# Reading a nanobody interface with a biotin carboxyl carrier protein

The starting design is a nanobody whose three CDR loops rest on strands and loops of its target, the biotin carboxyl carrier protein subunit of a bacterial acetyl-CoA carboxylase. All structures and effects described here come from computation, not experiment.

Target: MRKEKEPGYLNIDSTLYKTRLSPKYENRKPYEPVNPNLVRSYIPGTIIEVLVQAGQKVNPGDDLLVLDAMKMKNLIKCRIKGKIKKVNVSPGDKVSKGEILIETDPEL

Starting design: QVQLVESGGGSVQPGGSLRLSCVVSGYTFSLKSVGWFRQVPGKGLEWVSGILRRIDFTYYADSVKGRFTISQDNAKNTVYLQMNSLKPEDTAMYYCAASKAGIRTVYSIDYWGKGTQVTVSS

The predicted pose of the binder on its target:
């Protein structure tokens, strides 16, 4: 069986990315569609600092958190204007590719 | 109570250098970030640079990247902004700012200094 390898889209400046799907059905993590309200990790890593809290107003470009991945500190920036709905991570947390880090409420 | 005291402003010709200092005193253990904003008369505040204190992570606005360097000396509770290759466009009141969160936006700033004037003129 040939494994389908659709290239995932990773946007370093975006909280959104599409990850490669596994061919297995059972017990796999559900593939979630792109949701601009969700900030996901684009690579596995460790949360080093969280720079926002629930209820905080945010604009595009605002700092959200620092992720240590591949021996590099990555500053994750907000891509929307609105508010932080929920922060799902804390410093020291290990996160997987695609894991939801922060939920936002965009301003309409 | 946290207090921020800036110093090191002044007048310099284009191409010159200045180093700003911000002494951070008081109850500081909860501060995550310190940074600099600037204001040209008649315009809003512009973020210049920030440092995340615990991990010594530095970052800059595009307009100053490569010319300005932010650093800290934790023994002196002081944050510095070394400003090289100064341009007339860098003329502004420079404010030290501190936050329990991120520093890039005024919405997250918990404490402000009084500011120090930088003037770059030919």
């Amino acid at each position: 069986m040939r494994k389908e390898k659709e290239p995932g889209y990773l946007n370093i400046d975006s909280t959104l990315y599409k990850t490669r799907l596994s061919p297995k059905y059972e017990n796999r993590k559900p593939y979630e569609p792109v949701n601009p309200n969700l900030v996901r990790s684009y690579i596995p890593g460790t949360i080093i600092e969280v720079l926002v809290q629930a209820g905080q107003k945010v604009n595009p470009g605002d700092d959200l958190l620092v992720l240590d991945a591949m021996k590099m500190k990555n500053l994750i920036k907000c891509r929307i204007k609105g508010k932080i709905k929920k922060v799902n991570v804390s410093p020291g947390d290990k996160v997987s590719k695609g894991e939801i880090l922060i939920e936002t409420d965009p301003e309409l | 109570q946290v207090q921020l005291v800036e110093s090191g402003g002044g007048s310099v010709q284009p191409g010159g250098s200045l180093r700003l200092s911000c002494v951070v005193s008081g109850y500081t253990f909860s501060l995550k970030s310190v940074g600099w904003f600037r204001q040209v008369p008649g315009k809003g505040l512009e973020w210049v640079s920030g440092i995340l204190r615990r991990i010594d992570f530095t970052y800059y606005a595009d307009s100053v990247k490569g010319r300005f360097t932010i650093s800290q000396d934790n023994a002196k509770n002081t944050v510095y902004l070394q400003m090289n290759s100064l341009k007339p466009e860098d003329t502004a009141m420079y404010y030290c700012a501190a936050s329990k969160a991120g520093i890039r936006t005024v919405y997250s700033i918990d404490y402000w200094g009084k500011g120090t004037q930088v003037t770059v003129s030919s």

Numbering is sequential along each chain and follows no antibody scheme. In CDR1, K32 hydrogen-bonds to the backbone of target V50. CDR2 lays L52, I55 and F57 across a largely nonpolar patch that includes target I48, L51, V66 and L75, while its R54 and Y59 reach target E49 and D63. CDR3 runs past target L51, G61, D62 and D63. Each variant is made from, and compared with, the best design so far, called the template.

## The surface around target L51

What does L to I at position 52 do?

The variant is a better predicted binder and becomes the template. Either side chain at this CDR2 position rests against target L51, but the surroundings shift. Binder K32 gains packing and a salt bridge with target E49, while binder I55 and R104 lose their packing on target K73 and D63, respectively. The branching of isoleucine may seat the loops in a way that favors the new charge pair.

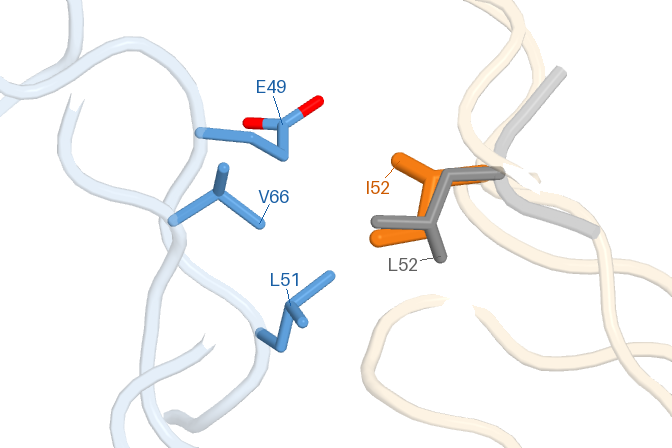
L to I at position 52 near target E49, L51 and V66, with the old side chain gray, the new one orange and target residues blue. In every panel, a dashed line is a polar contact in that particular model; the text follows the consensus of the predictions, so the two can differ.

How does A to G at position 101 fare together with S to N at position 108?

This CDR3 pair is predicted to boost binding greatly, and both substitutions enter the template. A101 grazes target L51, V52 and Q56, whereas G101 grazes only L51. N108 turns a faint contact with target Q56 into a hydrogen bond. The longer polar group, the smaller residue at 101, or both could be responsible.

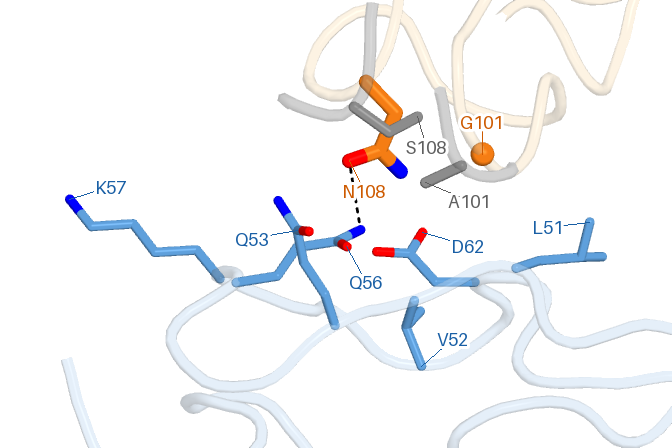
A to G at position 101 and S to N at position 108, with target residues including L51, V52 and Q56.

## CDR2 along the target strands

What follows from R to K at position 54 plus Y to I at position 107?

The result is a far poorer predicted binder, with no reliable placement on the target. In the template, R54 forms a salt bridge with target E49 and a hydrogen bond to the backbone of target I48, while Y107 in CDR3 only brushes target N59. Lysine keeps the charge but may not serve both partners as arginine's broad tip does, although the effects of the two substitutions cannot be separated.

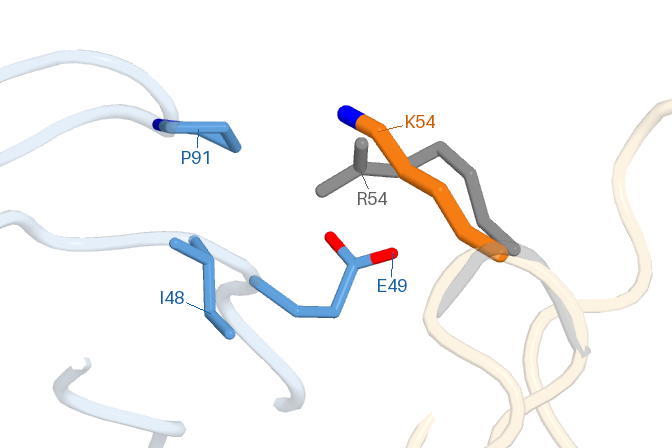
R to K at position 54, overlaid on the template's pose beside target I48, E49 and P91.

What happens with I to L at position 55 and F to Q at position 57?

Together they are computed to be strongly unfavorable. The template's I55 nestles against target I48, V66 and K73, and its F57 covers target K73 and L75. The variant has no well-defined bound arrangement, perhaps because a reshaped aliphatic group and a polar amide fit this greasy surface poorly.

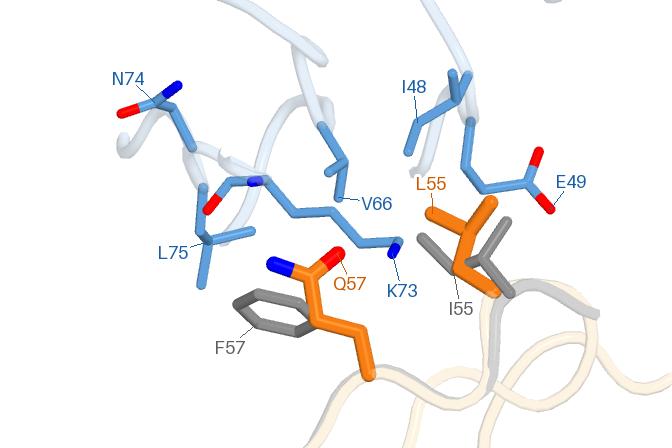
I to L at position 55 and F to Q at position 57 on the template's pose, near target I48, V66, K73 and L75.

How does Y to H at position 59 compare?

Predicted binding is essentially unchanged, and the template keeps tyrosine. Histidine still leans on target L75 but gives up the hydrogen bond and packing with target D63. New hydrogen bonds, from the binder's I103 backbone to target D63 and from its N108 to target D62, may compensate.

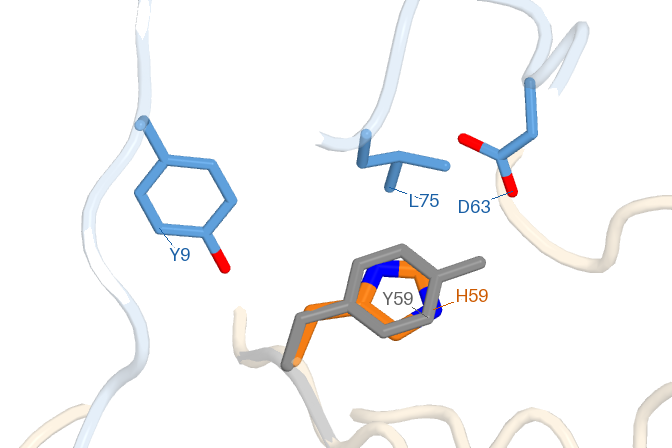
Y to H at position 59, with the template overlaid on the variant's pose near target Y9, D63 and L75.

What is the effect of R to L at position 54?

It is predicted to diminish binding. Leucine merely skims target E49, losing both the salt bridge and the hydrogen bond to the backbone of target I48. This isolated substitution suggests that arginine's polar tip matters, and R54 stays.

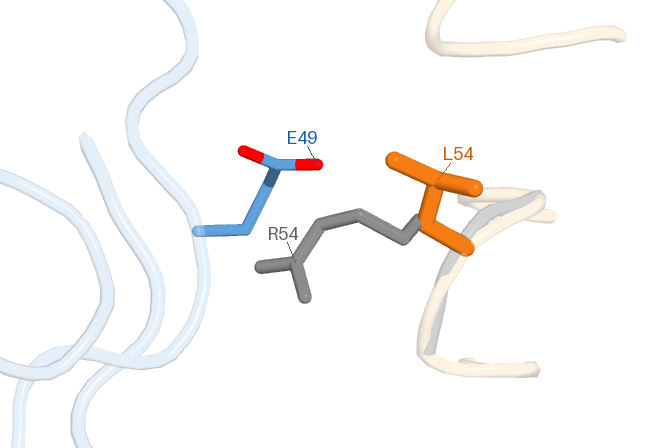
R to L at position 54 beside target E49, with the template overlaid on the variant's pose.

And R to S at position 54, combined with G to A at position 101?

This variant is a much poorer predicted binder and cannot be placed with confidence. Serine is probably too short to reach target I48 and E49 as arginine does. Alanine also restores a methyl group near target L51, so either substitution may contribute.

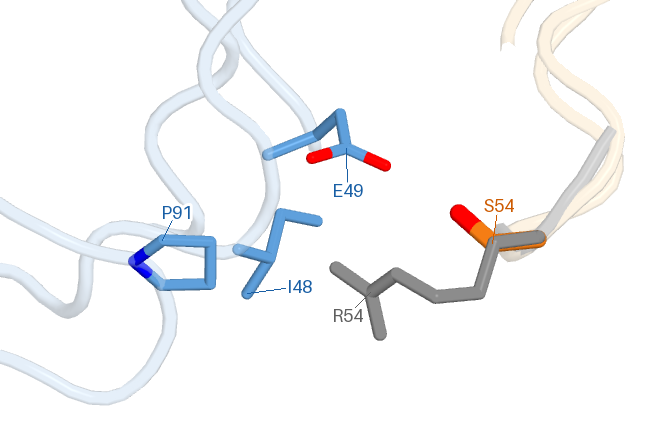
R to S at position 54, overlaid on the template's pose near target I48, E49 and P91.

## Target D63 and the neighboring nonpolar patch

What comes of Y to W at position 59 with N to D at position 108?

The combination is computed to be highly unfavorable, and no dependable complex emerges. In the template, Y59 contacts target D63 and L75, and N108 hydrogen-bonds to target Q56. Tryptophan may be too bulky, and aspartate brings negative charge toward an already acidic surface, but neither is tested alone.

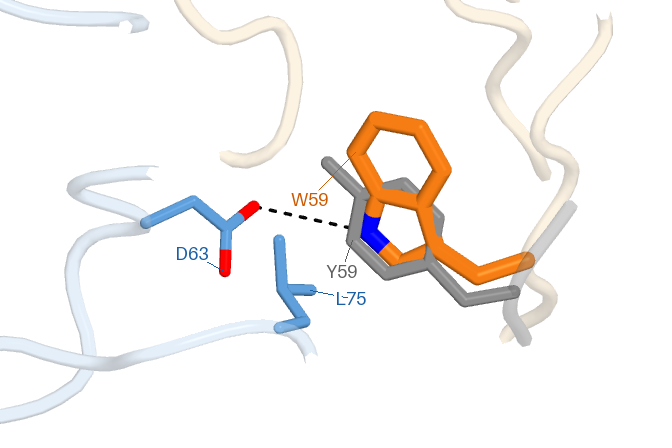
Y to W at position 59 with target D63 and L75.

How does the interface respond to G to T at position 102?

The substitution is predicted to diminish binding. This CDR3 glycine makes a backbone-to-backbone hydrogen bond with target L51. Threonine instead hydrogen-bonds to and presses against target D63, while binder Y59 loses its packing there. The new contacts apparently do not repay those they replace.

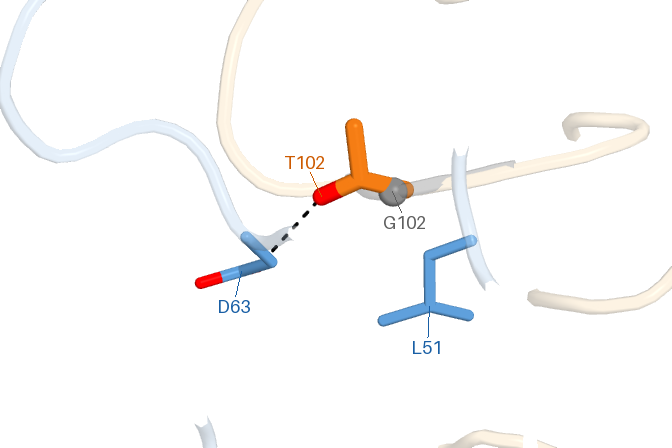
G to T at position 102 with target L51 and D63.

What does Y to R at position 59 bring?

It gives a far poorer predicted binder. Arginine retains contact with target L75 and forms a salt bridge with target D63 in place of tyrosine's hydrogen bond and packing. These contacts do not explain so large a drop, but they show that adding a charge pair need not improve a design.

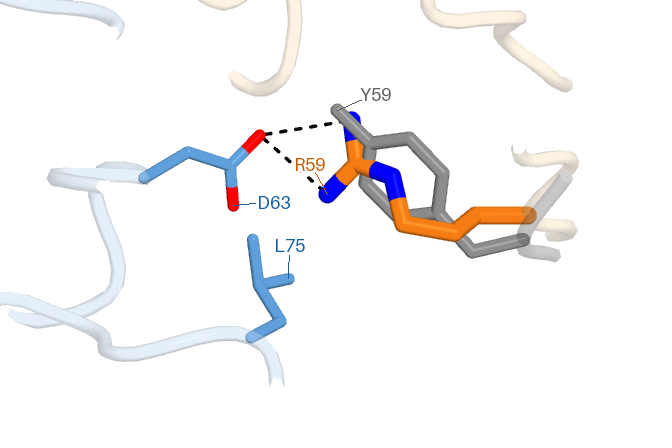
Y to R at position 59 with target D63 and L75.

Where does I to F at position 55, paired with N to D at position 108, leave the design?

The pair is predicted to diminish binding sharply, leaving no trustworthy pose. A rigid ring may crowd the spot where I55 meets target I48, V66 and K73, and aspartate may disturb the bond to target Q56. Both variants carrying D108 fare badly, but each contains another substitution.

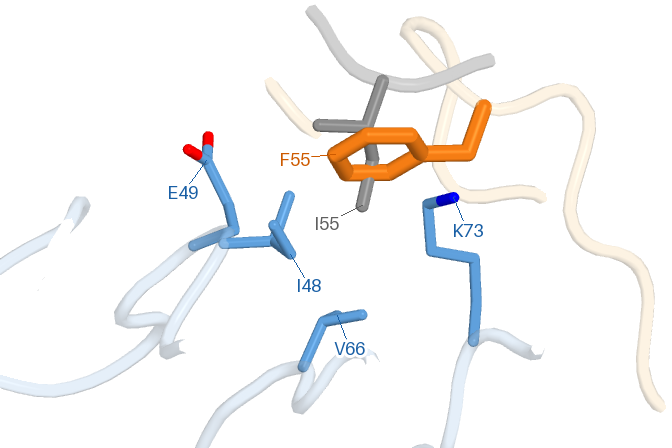
I to F at position 55 with target I48, E49, V66 and K73.

What about R to L at position 54 alongside G to I at position 101?

This is computed to be very unfavorable, and the binder's placement is uncertain. Leucine is already costly alone, where it forfeits the bonds to target I48 and E49. The larger drop here suggests an added penalty from isoleucine near target L51.

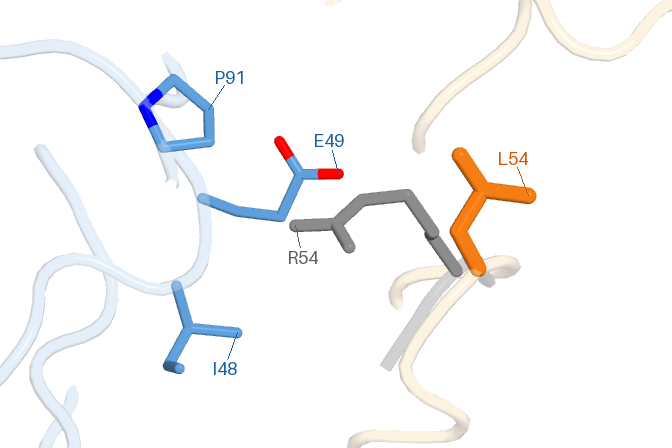
R to L at position 54 with target I48, E49 and P91.

What does G to I at position 101 do by itself?

It makes a far poorer predicted binder, again without a settled pose. Glycine has only a glancing contact with target L51, yet light contact need not mean spare room. A branched side chain probably crowds the target or distorts CDR3.

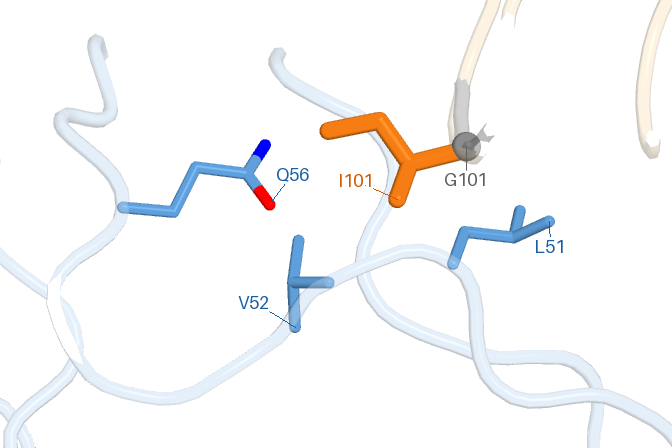
G to I at position 101, overlaid on the template's pose near target L51, V52 and Q56.

## From the target's D62 loop back to the strands

How does T to R at position 105 fare?

It is computed to be strongly favorable, and R105 joins the template. Threonine at this CDR3 position hydrogen-bonds to target D62, whereas arginine forms a salt bridge with it and reaches the backbone of target P60. Binder Y107 also settles against target D62, hydrogen-bonding to it and to target N59, while binder N108 loses its bond to target Q56. A long cationic side chain seems to suit this acidic loop and to help its neighbor engage.

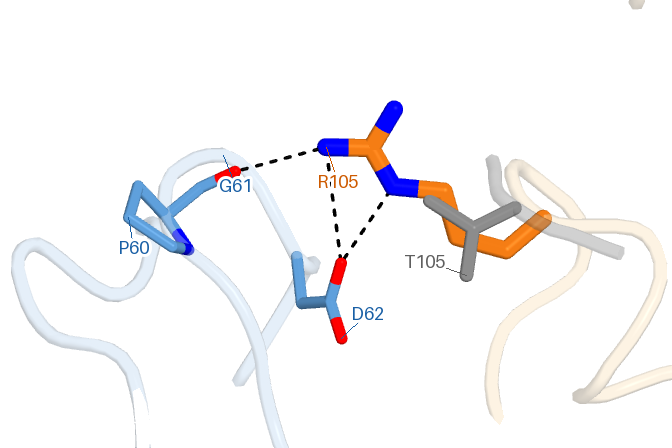
T to R at position 105 with target P60, G61 and D62.

What results from S to W at position 33?

This CDR1 substitution is predicted to diminish binding greatly. Serine lightly touches target L51, but tryptophan finds no lasting target contact. Packing is lost between binder I52 and target E49, binder Y59 and target D63, and binder Y107 and target D62, though Y107 gains packing on target N59. The large ring may displace the other loops.

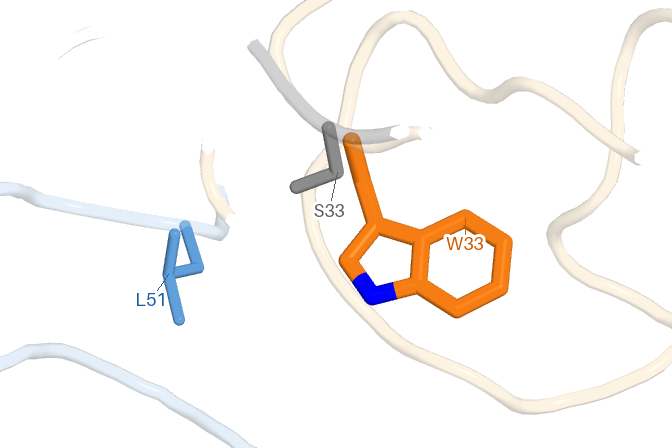
S to W at position 33 with target L51.

How does I to Y at position 55 compare with the template?

The variant is a poorer predicted binder, so isoleucine stays in CDR2. Tyrosine keeps contact with target I48 but trades target V66 for K73, and binder R54 gains packing on target I48. A compact aliphatic group seems to fit between target I48 and V66 better than a ring does.

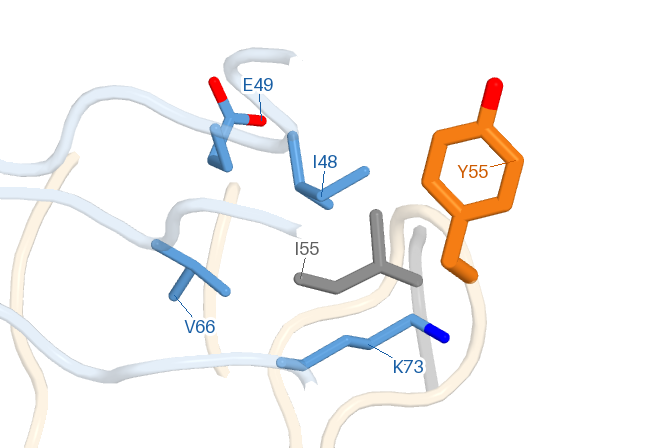
I to Y at position 55 with target I48, E49, V66 and K73.

## The whole interface

The best design carries I52, G101, R105 and N108. It is a far better predicted binder than the start, and its interface is modelled with confidence.

Best design: QVQLVESGGGSVQPGGSLRLSCVVSGYTFSLKSVGWFRQVPGKGLEWVSGIIRRIDFTYYADSVKGRFTISQDNAKNTVYLQMNSLKPEDTAMYYCAASKGGIRRVYNIDYWGKGTQVTVSS

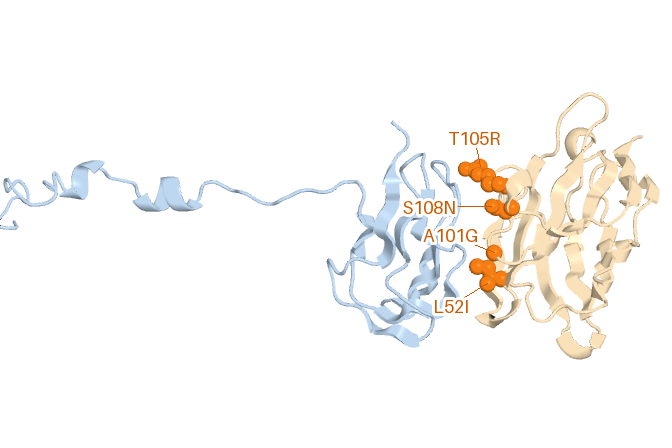
The whole complex, with the target pale blue, the binder pale orange and side chains that differ from the start as orange spheres.

The predictions favor a nonpolar center flanked by positive charge. At the center, binder I52 covers target L51, I55 fits against target I48 and V66, and F57 lies over target K73 and L75. Binder Y59 links target L75 and D63, with histidine an about equal alternative. On one flank, binder K32 and R54 pair with target E49 and bond to nearby backbone. On the other, binder R104 and R105 pair with target D63 and D62, supported by the ring and hydrogen bonds of Y107.

The predictions also favor glycine at binder positions 101 and 102, and asparagine at 108, though its own contribution is never isolated. They argue against bulk at 33 or 101, an aromatic ring at 55, arginine at 59 and giving up the arginine at 54.